Side-chain replacements in a minibinder against dihydrofolate reductase

The target, dihydrofolate reductase type 1 from Tn4003: MTLSIIVAHDKQRVIGYQNQLPWHLPNDLKHIKQLTTGNTLVMARKTFNSIGKPLPNRRNVVLTNQASFHHEGVDVINSLDEIKELSGHVFIFGGQTLYEAMIDQVDDMYITVIDGKFQGDTFFPPYTFENWEVESSVEGQLDEKNTIPHTFLHLVRRKGK

The starting binder, 63 residues long: MKEIAKIAFLKQLYKRFGYKGKDKKGRISFKEFAKRQYHVAEAYFESATEEQIEKFIKEFLKQ

Backbone model:
Amino acid sequence: MTLSIIVAHDKQRVIGYQNQLPWHLPNDLKHIKQLTTGNTLVMARKTFNSIGKPLPNRRNVVLTNQASFHHEGVDVINSLDEIKELSGHVFIFGGQTLYEAMIDQVDDMYITVIDGKFQGDTFFPPYTFENWEVESSVEGQLDEKNTIPHTFLHLVRRKGK
Amino acid sequence: MKEIAKIAFLKQLYKRFGYKGKDKKGRISFKEFAKRQYHVAEAYFESATEEQIEKFIKEFLKQ
Repeated sequence: MTLSIIVAHDKQRVIGYQNQLPWHLPNDLKHIKQLTTGNTLVMARKTFNSIGKPLPNRRNVVLTNQASFHHEGVDVINSLDEIKELSGHVFIFGGQTLYEAMIDQVDDMYITVIDGKFQGDTFFPPYTFENWEVESSVEGQLDEKNTIPHTFLHLVRRKGK
Repeated sequence: MKEIAKIAFLKQLYKRFGYKGKDKKGRISFKEFAKRQYHVAEAYFESATEEQIEKFIKEFLKQ
């Protein structure tokens, strides 16, 4: 099993506002699709409710304590420990509480850094260069539909950290 | 101190990954690269302590 975080955050680590992304950036949606198709997403219930339906062509796992929660095309887990029982490449897809719980346990992080300061009420946890090495850094291409500067980082946990 | 570390990091990033455009005409200078990618350096050092920044600069200067 490979365990990764996938996230987009702005200059102040904002990841959301009022249960929605503060930005419109189709390039990031394509990036997420390219990385996660054929693999597994794990997300909190609030994040699932924000997207409204499972993302196609990948396993969608929702972490929740609500016994009544179910949705066609979604697998449900009730504890963080169940994440370790998943197989293949598993991506932690948010929100804030799930990122906070998992950042010390993941092997690597796929971070889209958004060059902006957005109003936000949810944040990605702090992380330091001492723990994370840049494996790759790819500048996102701007066009008529993608007007906010952004960069795709792949960070890998440094040995012994 | 953070500014020195950010520039050092951007130099390493430029050298390590060799940013190139989709064609030869798309390659930018380090000065333009650093301007466009400054926000990445901001993110990478945002949560760093002064002690961690000083250690980074010291290691960079040894190269």

The site spanned target strands carrying V113, E133 to S137, E139, T151 and L153, and loops carrying K11, D115 and P126 to E130. The binder's first helix lay against target V134 and S136, its second ran from target E139 to F129, and its third also met F129. All structures here are models, and every verdict on binding is a prediction drawn from them, not a measurement.

The first design carried Y44R in the binder's second helix, and predicted affinity decreased sharply. The tyrosine had packed on target F129 and V134 and hydrogen-bonded to target R158 and the W132 backbone. With arginine, no reliable pose emerged. A flexible positive side chain probably suited neither the hydrophobic patch nor the nearby target arginine.

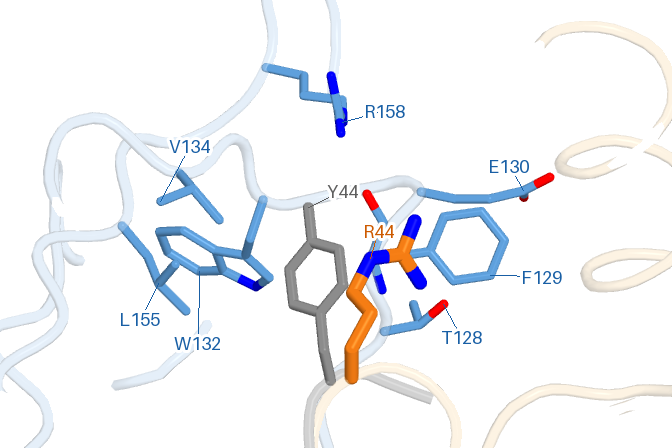
Y44R laid onto the earlier pose near target F129, W132, V134 and R158, with the old side chain gray, the new one orange and target residues blue. In every panel, a dashed line is a polar contact in that particular model; the description keeps to bonds found in a majority of the models.

F9L and F56L, in the first and third helices, together sent computed binding far down. Binder residue 9 shifted from target V134 to F129, while residue 56 lost its hold on F129, as did binder F45. The smaller leucines may have underfilled this patch, though their effects could not be separated.

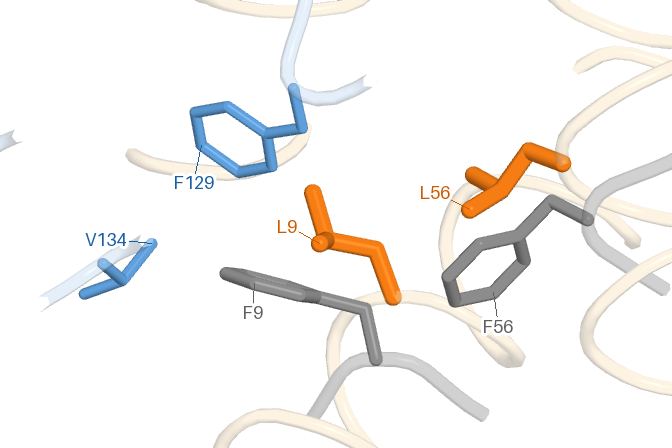
F9L and F56L with target F129 and V134.

The design with F17N and Q37H underperformed badly in silico. Binder F17 had rested on target S136, whereas asparagine only grazed S137. Histidine at 37 lay against target E139 and lacked the glutamine's hydrogen bond to T151. Either loss could have been responsible.

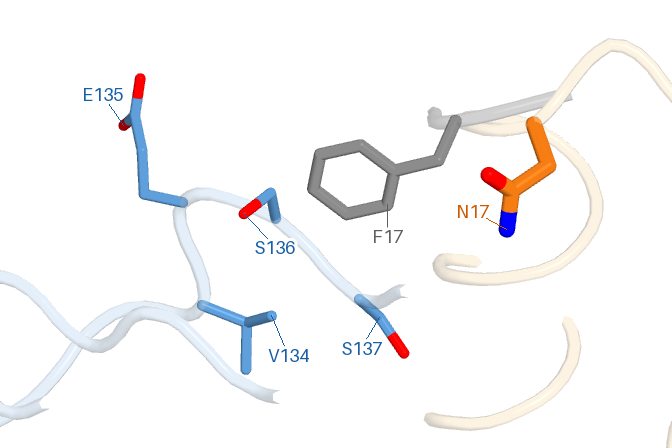
F17N beside target V134 to S137.

Y19L, in a binder loop, left predicted affinity essentially unchanged. Neither side chain touched the target consistently, so there was little to gain or lose. The starting sequence remained the best design so far.

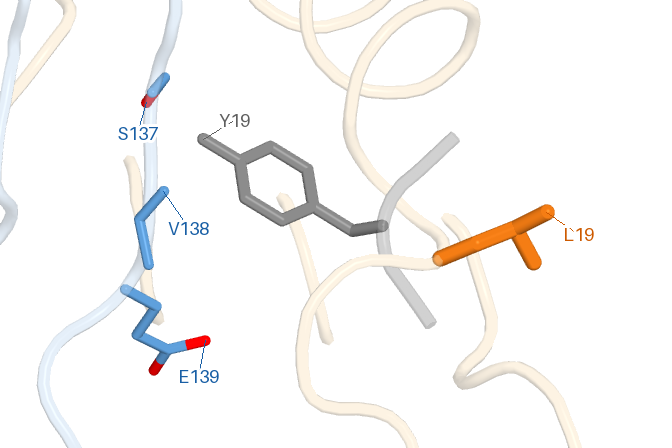
Y19L with target S137, V138 and E139.

With R16A and Q37L, the modelled interaction became much weaker. Alanine gave up the arginine's hydrogen bond to the target V134 backbone. Leucine, with no polar group to offer, merely brushed target T151 and its neighbours where glutamine had made a hydrogen bond.

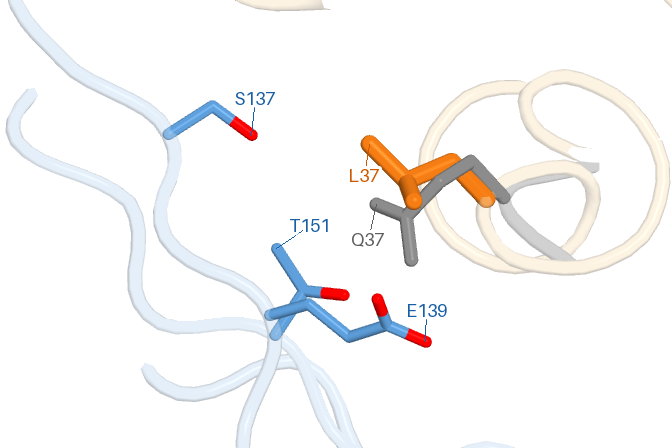
Q37L near target S137, E139 and T151.

H39R, in the second helix, ranked far lower. The histidine had packed on target V113 and D115, and the arginine design found no dependable pose. An arginine might be expected to pair with that aspartate, but the result suggested that shape mattered more here than opposite charge.

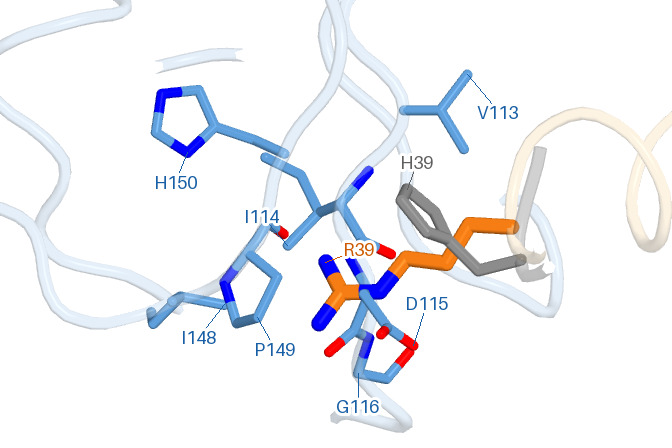
H39R laid onto the earlier pose among target V113 to G116 and I148 to H150.

Computed binding went down with Q52W in the third helix. Tryptophan kept a hydrogen bond to target E130 but packed on T128 in place of F129. Binder F9 and Y44 also left target V134, so the bulky ring may have displaced its neighbours.

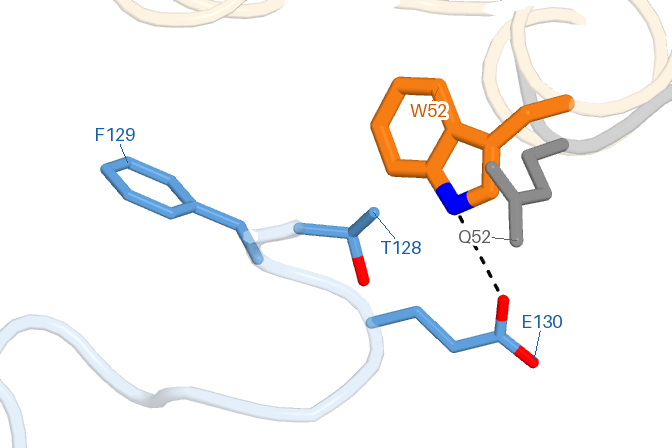
Q52W against target T128, F129 and E130.

R16N ranked about level with the best design so far. Asparagine lost the hydrogen bond to the target V134 backbone and made no lasting contact of its own. That bond thus seemed dispensable, which cast suspicion on Q37L in the earlier pair, although alanine at 16 was never tested alone.

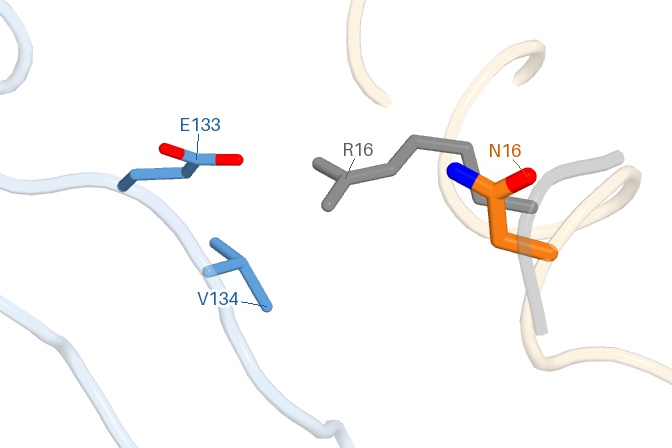
R16N near target E133 and V134.

Pairing S47D with F56V decreased predicted affinity greatly. The aspartate, in a binder loop, stayed on target P126 and formed a salt bridge with target R13, while binder E46 lost its own bridge to that arginine. Valine still reached target F129, but with much less surface to offer than phenylalanine. The contacts alone did not explain so large a drop.

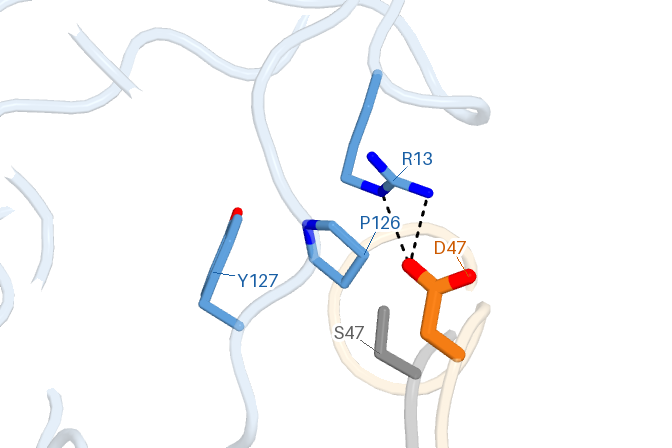
S47D with target R13, P126 and Y127.

H39F outperformed the starting sequence in silico. Where histidine had met only target V113 and D115, phenylalanine also packed on K11, I114, P149, H150 and T151. The larger, nonpolar ring apparently filled this niche more completely, which fitted the poor showing of arginine there. This became the best design so far and the basis for what followed.

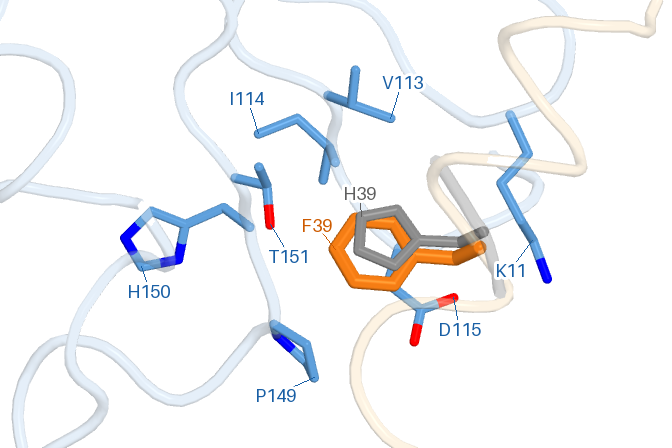
H39F among target K11, V113 to D115 and P149 to T151.

Adding F17K and E42W weakened the modelled interaction. Binder F17 had been lying along target V134 to S137, and lysine exchanged that packing for a hydrogen bond to the S137 backbone. Tryptophan at 42, in the second helix, still leaned on target K11 but could not keep the glutamate's salt bridge. Either replacement might have carried the cost.

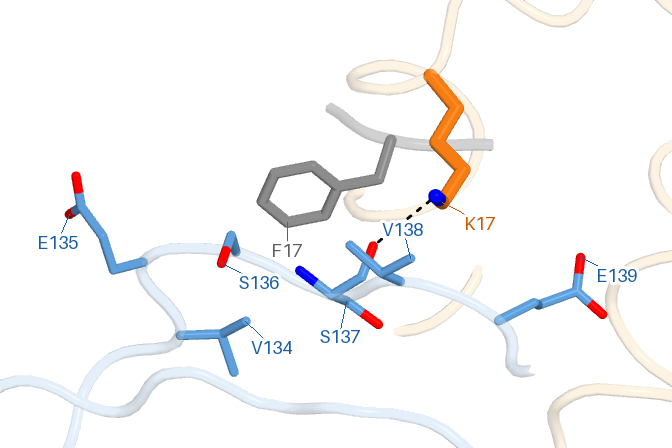
F17K along target V134 to E139.

K22M with E46I made no real difference to computed binding. Binder loop residue 22 lost its contact with target Q141. Isoleucine at 46 gave up packing on target Q12 and the salt bridge to R13, only skimming K11 and R13. These contacts seemed to contribute little.

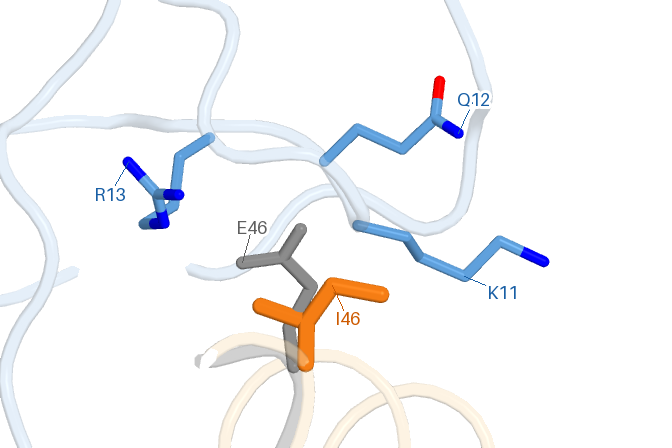
E46I beside target K11, Q12 and R13.

Predicted affinity increased with F33Y and Y44F, both in the second helix. Binder residue 33 went from no regular contact to a light touch on target S137. Without its hydroxyl, residue 44 lost the hydrogen bond to the target W132 backbone, and its ring packed on Y127 and F129 instead of F129 and V134. A purely hydrophobic ring may have settled better among those aromatics, but neither replacement was tried alone. Both joined H39F in the new best design so far.

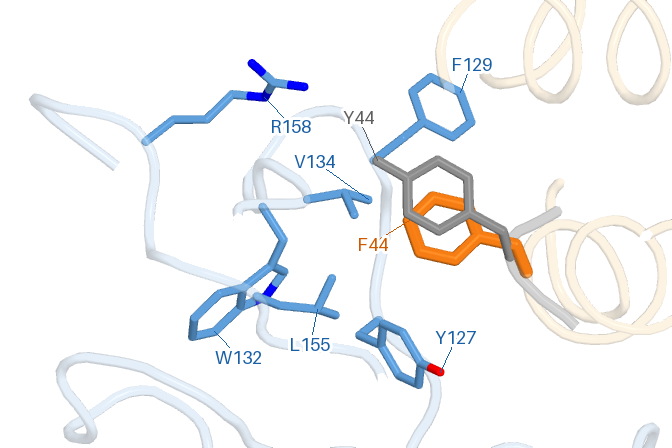
Y44F with target Y127, F129, W132, V134, L155 and R158.

S47D, this time by itself, held computed binding about steady. The aspartate left target P126 and again took over the R13 salt bridge from binder E46, apparently an even trade. This pointed to F56V as the likelier cause of the earlier drop, though the background sequence now differed.

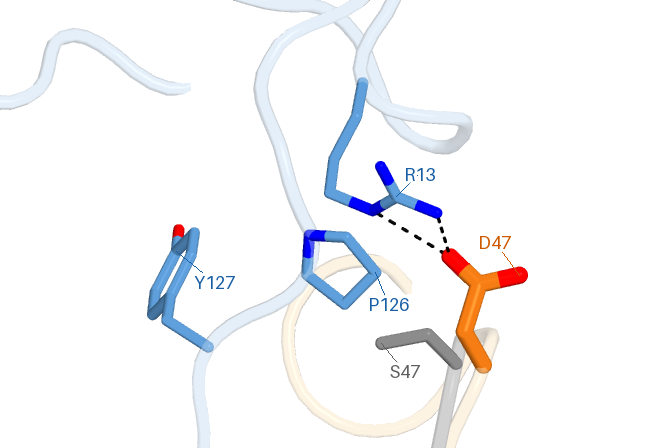
S47D near target R13, P126 and Y127.

The design with R16K and E46F performed much like the best design so far in silico. Lysine kept the hydrogen bond to the target V134 backbone, lost the one to E135 and gained a salt bridge with E133. Phenylalanine stayed on target Q12 but dropped the bridge to R13, which hydrogen-bonded to binder S47 instead.

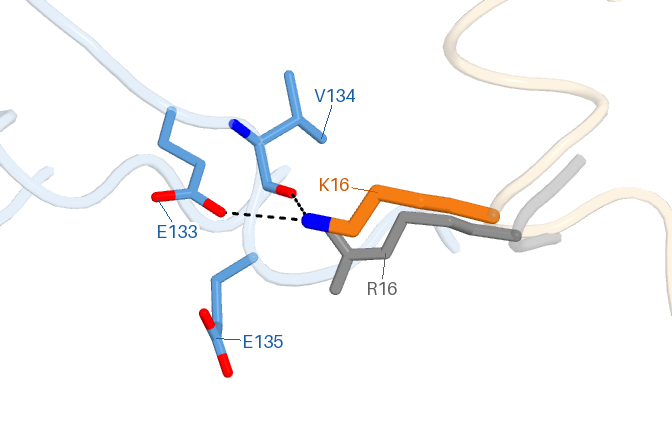
R16K beside target E133, V134 and E135.

After K25N in a loop and F60Y in the third helix, the modelled interaction was about as strong as before. Neither binder position engaged the target steadily, with the old side chain or the new.

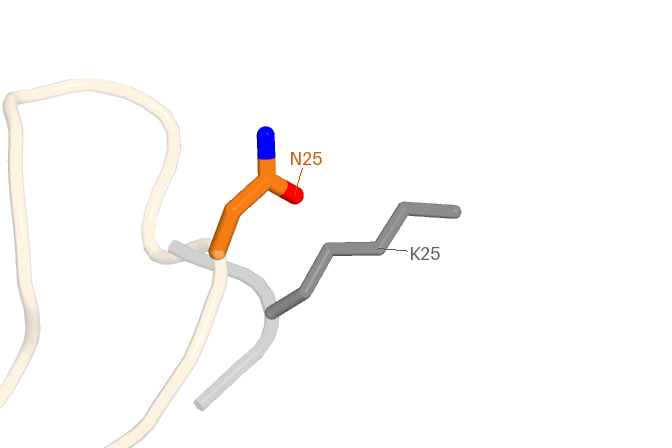
K25N, with no target residue close enough to be drawn.

E46F alone ranked neither clearly higher nor lower, and was not kept. As before, the ring packed on target Q12, and target R13 swapped its salt bridge for a hydrogen bond with binder S47. This confirmed that the model did not need a charge at 46.

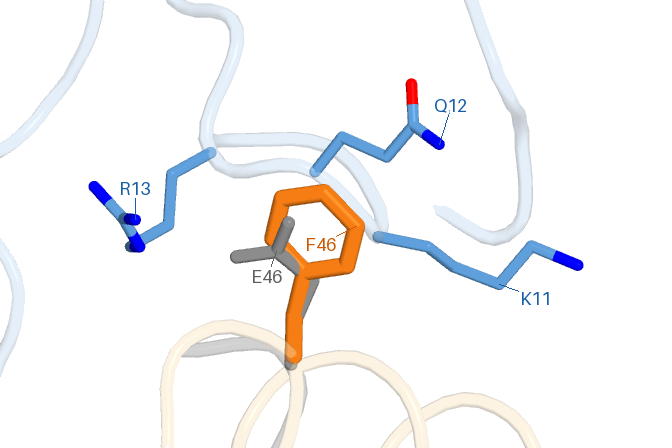
E46F next to target K11, Q12 and R13.

E42V brought a steep fall in computed binding. The glutamate had packed on target K11 and formed a salt bridge with it, despite lying near the like-charged D115. The valine design had no trustworthy pose. Valine is short, uncharged and a poor helix former, so it may have lost even the packing that tryptophan had retained.

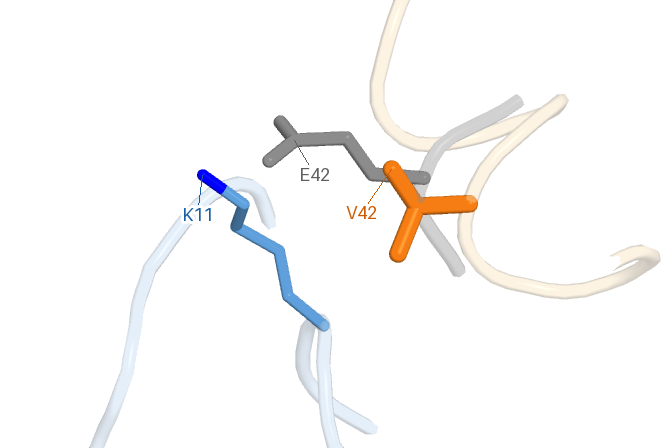
E42V with target K11.

The design carrying F39I and F56I underperformed in silico. Isoleucine at 39 touched only target V113 and D115, much as histidine had, and binder E42 and A43 stopped packing on target K11. Isoleucine at 56 still met target F129. The shrunken footprint at 39 was a plausible cause, but the share of F56I remained unknown.

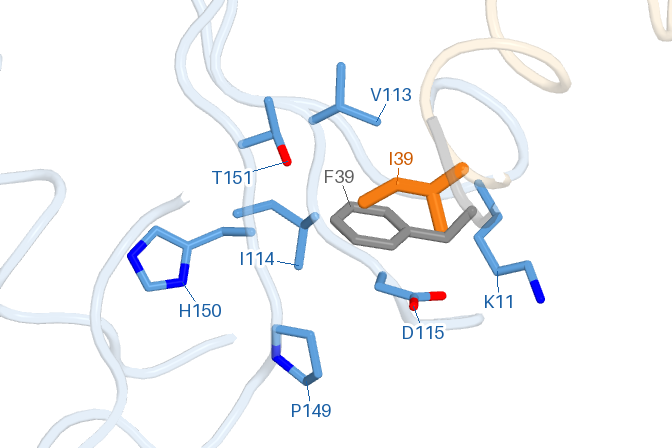
F39I among target K11, V113 to D115 and P149 to T151.

The best design overall carried F33Y, H39F and Y44F, and it ranked higher than the start, with a confidently modelled interface.

Its sequence: MKEIAKIAFLKQLYKRFGYKGKDKKGRISFKEYAKRQYFVAEAFFESATEEQIEKFIKEFLKQ

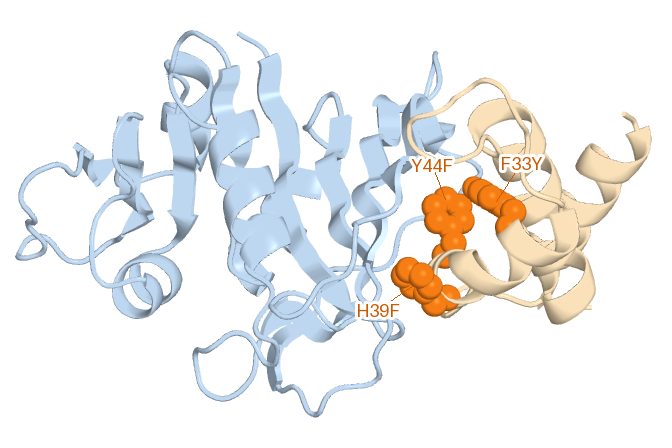
The whole final complex, with the target pale blue, the binder pale orange and the side chains that differ from the start as orange spheres.

The predictions favored a binder anchored by aromatic rings at two places. One was phenylalanine at binder position 39, in the niche between target K11, V113 to D115 and P149 to T151. The other was the patch around target F129, met by binder F44, F45 and F56. Glutamate at binder 42, paired with target K11, was also preferred. Keeping F9 and F17 on the target strand around V134, and Q37 hydrogen-bonded to target T151, looked prudent, although that evidence, like the evidence for F56, Y33 and F44 over tyrosine, came only from paired replacements.

The models disfavored arginine at binder 39 or 44, valine at 42, tryptophan at 52, and every design that shrank F56. Binder positions 16, 19, 22, 25, 46, 47 and 60 each tolerated change, and new salt bridges from 16 or 47 brought no predicted gain.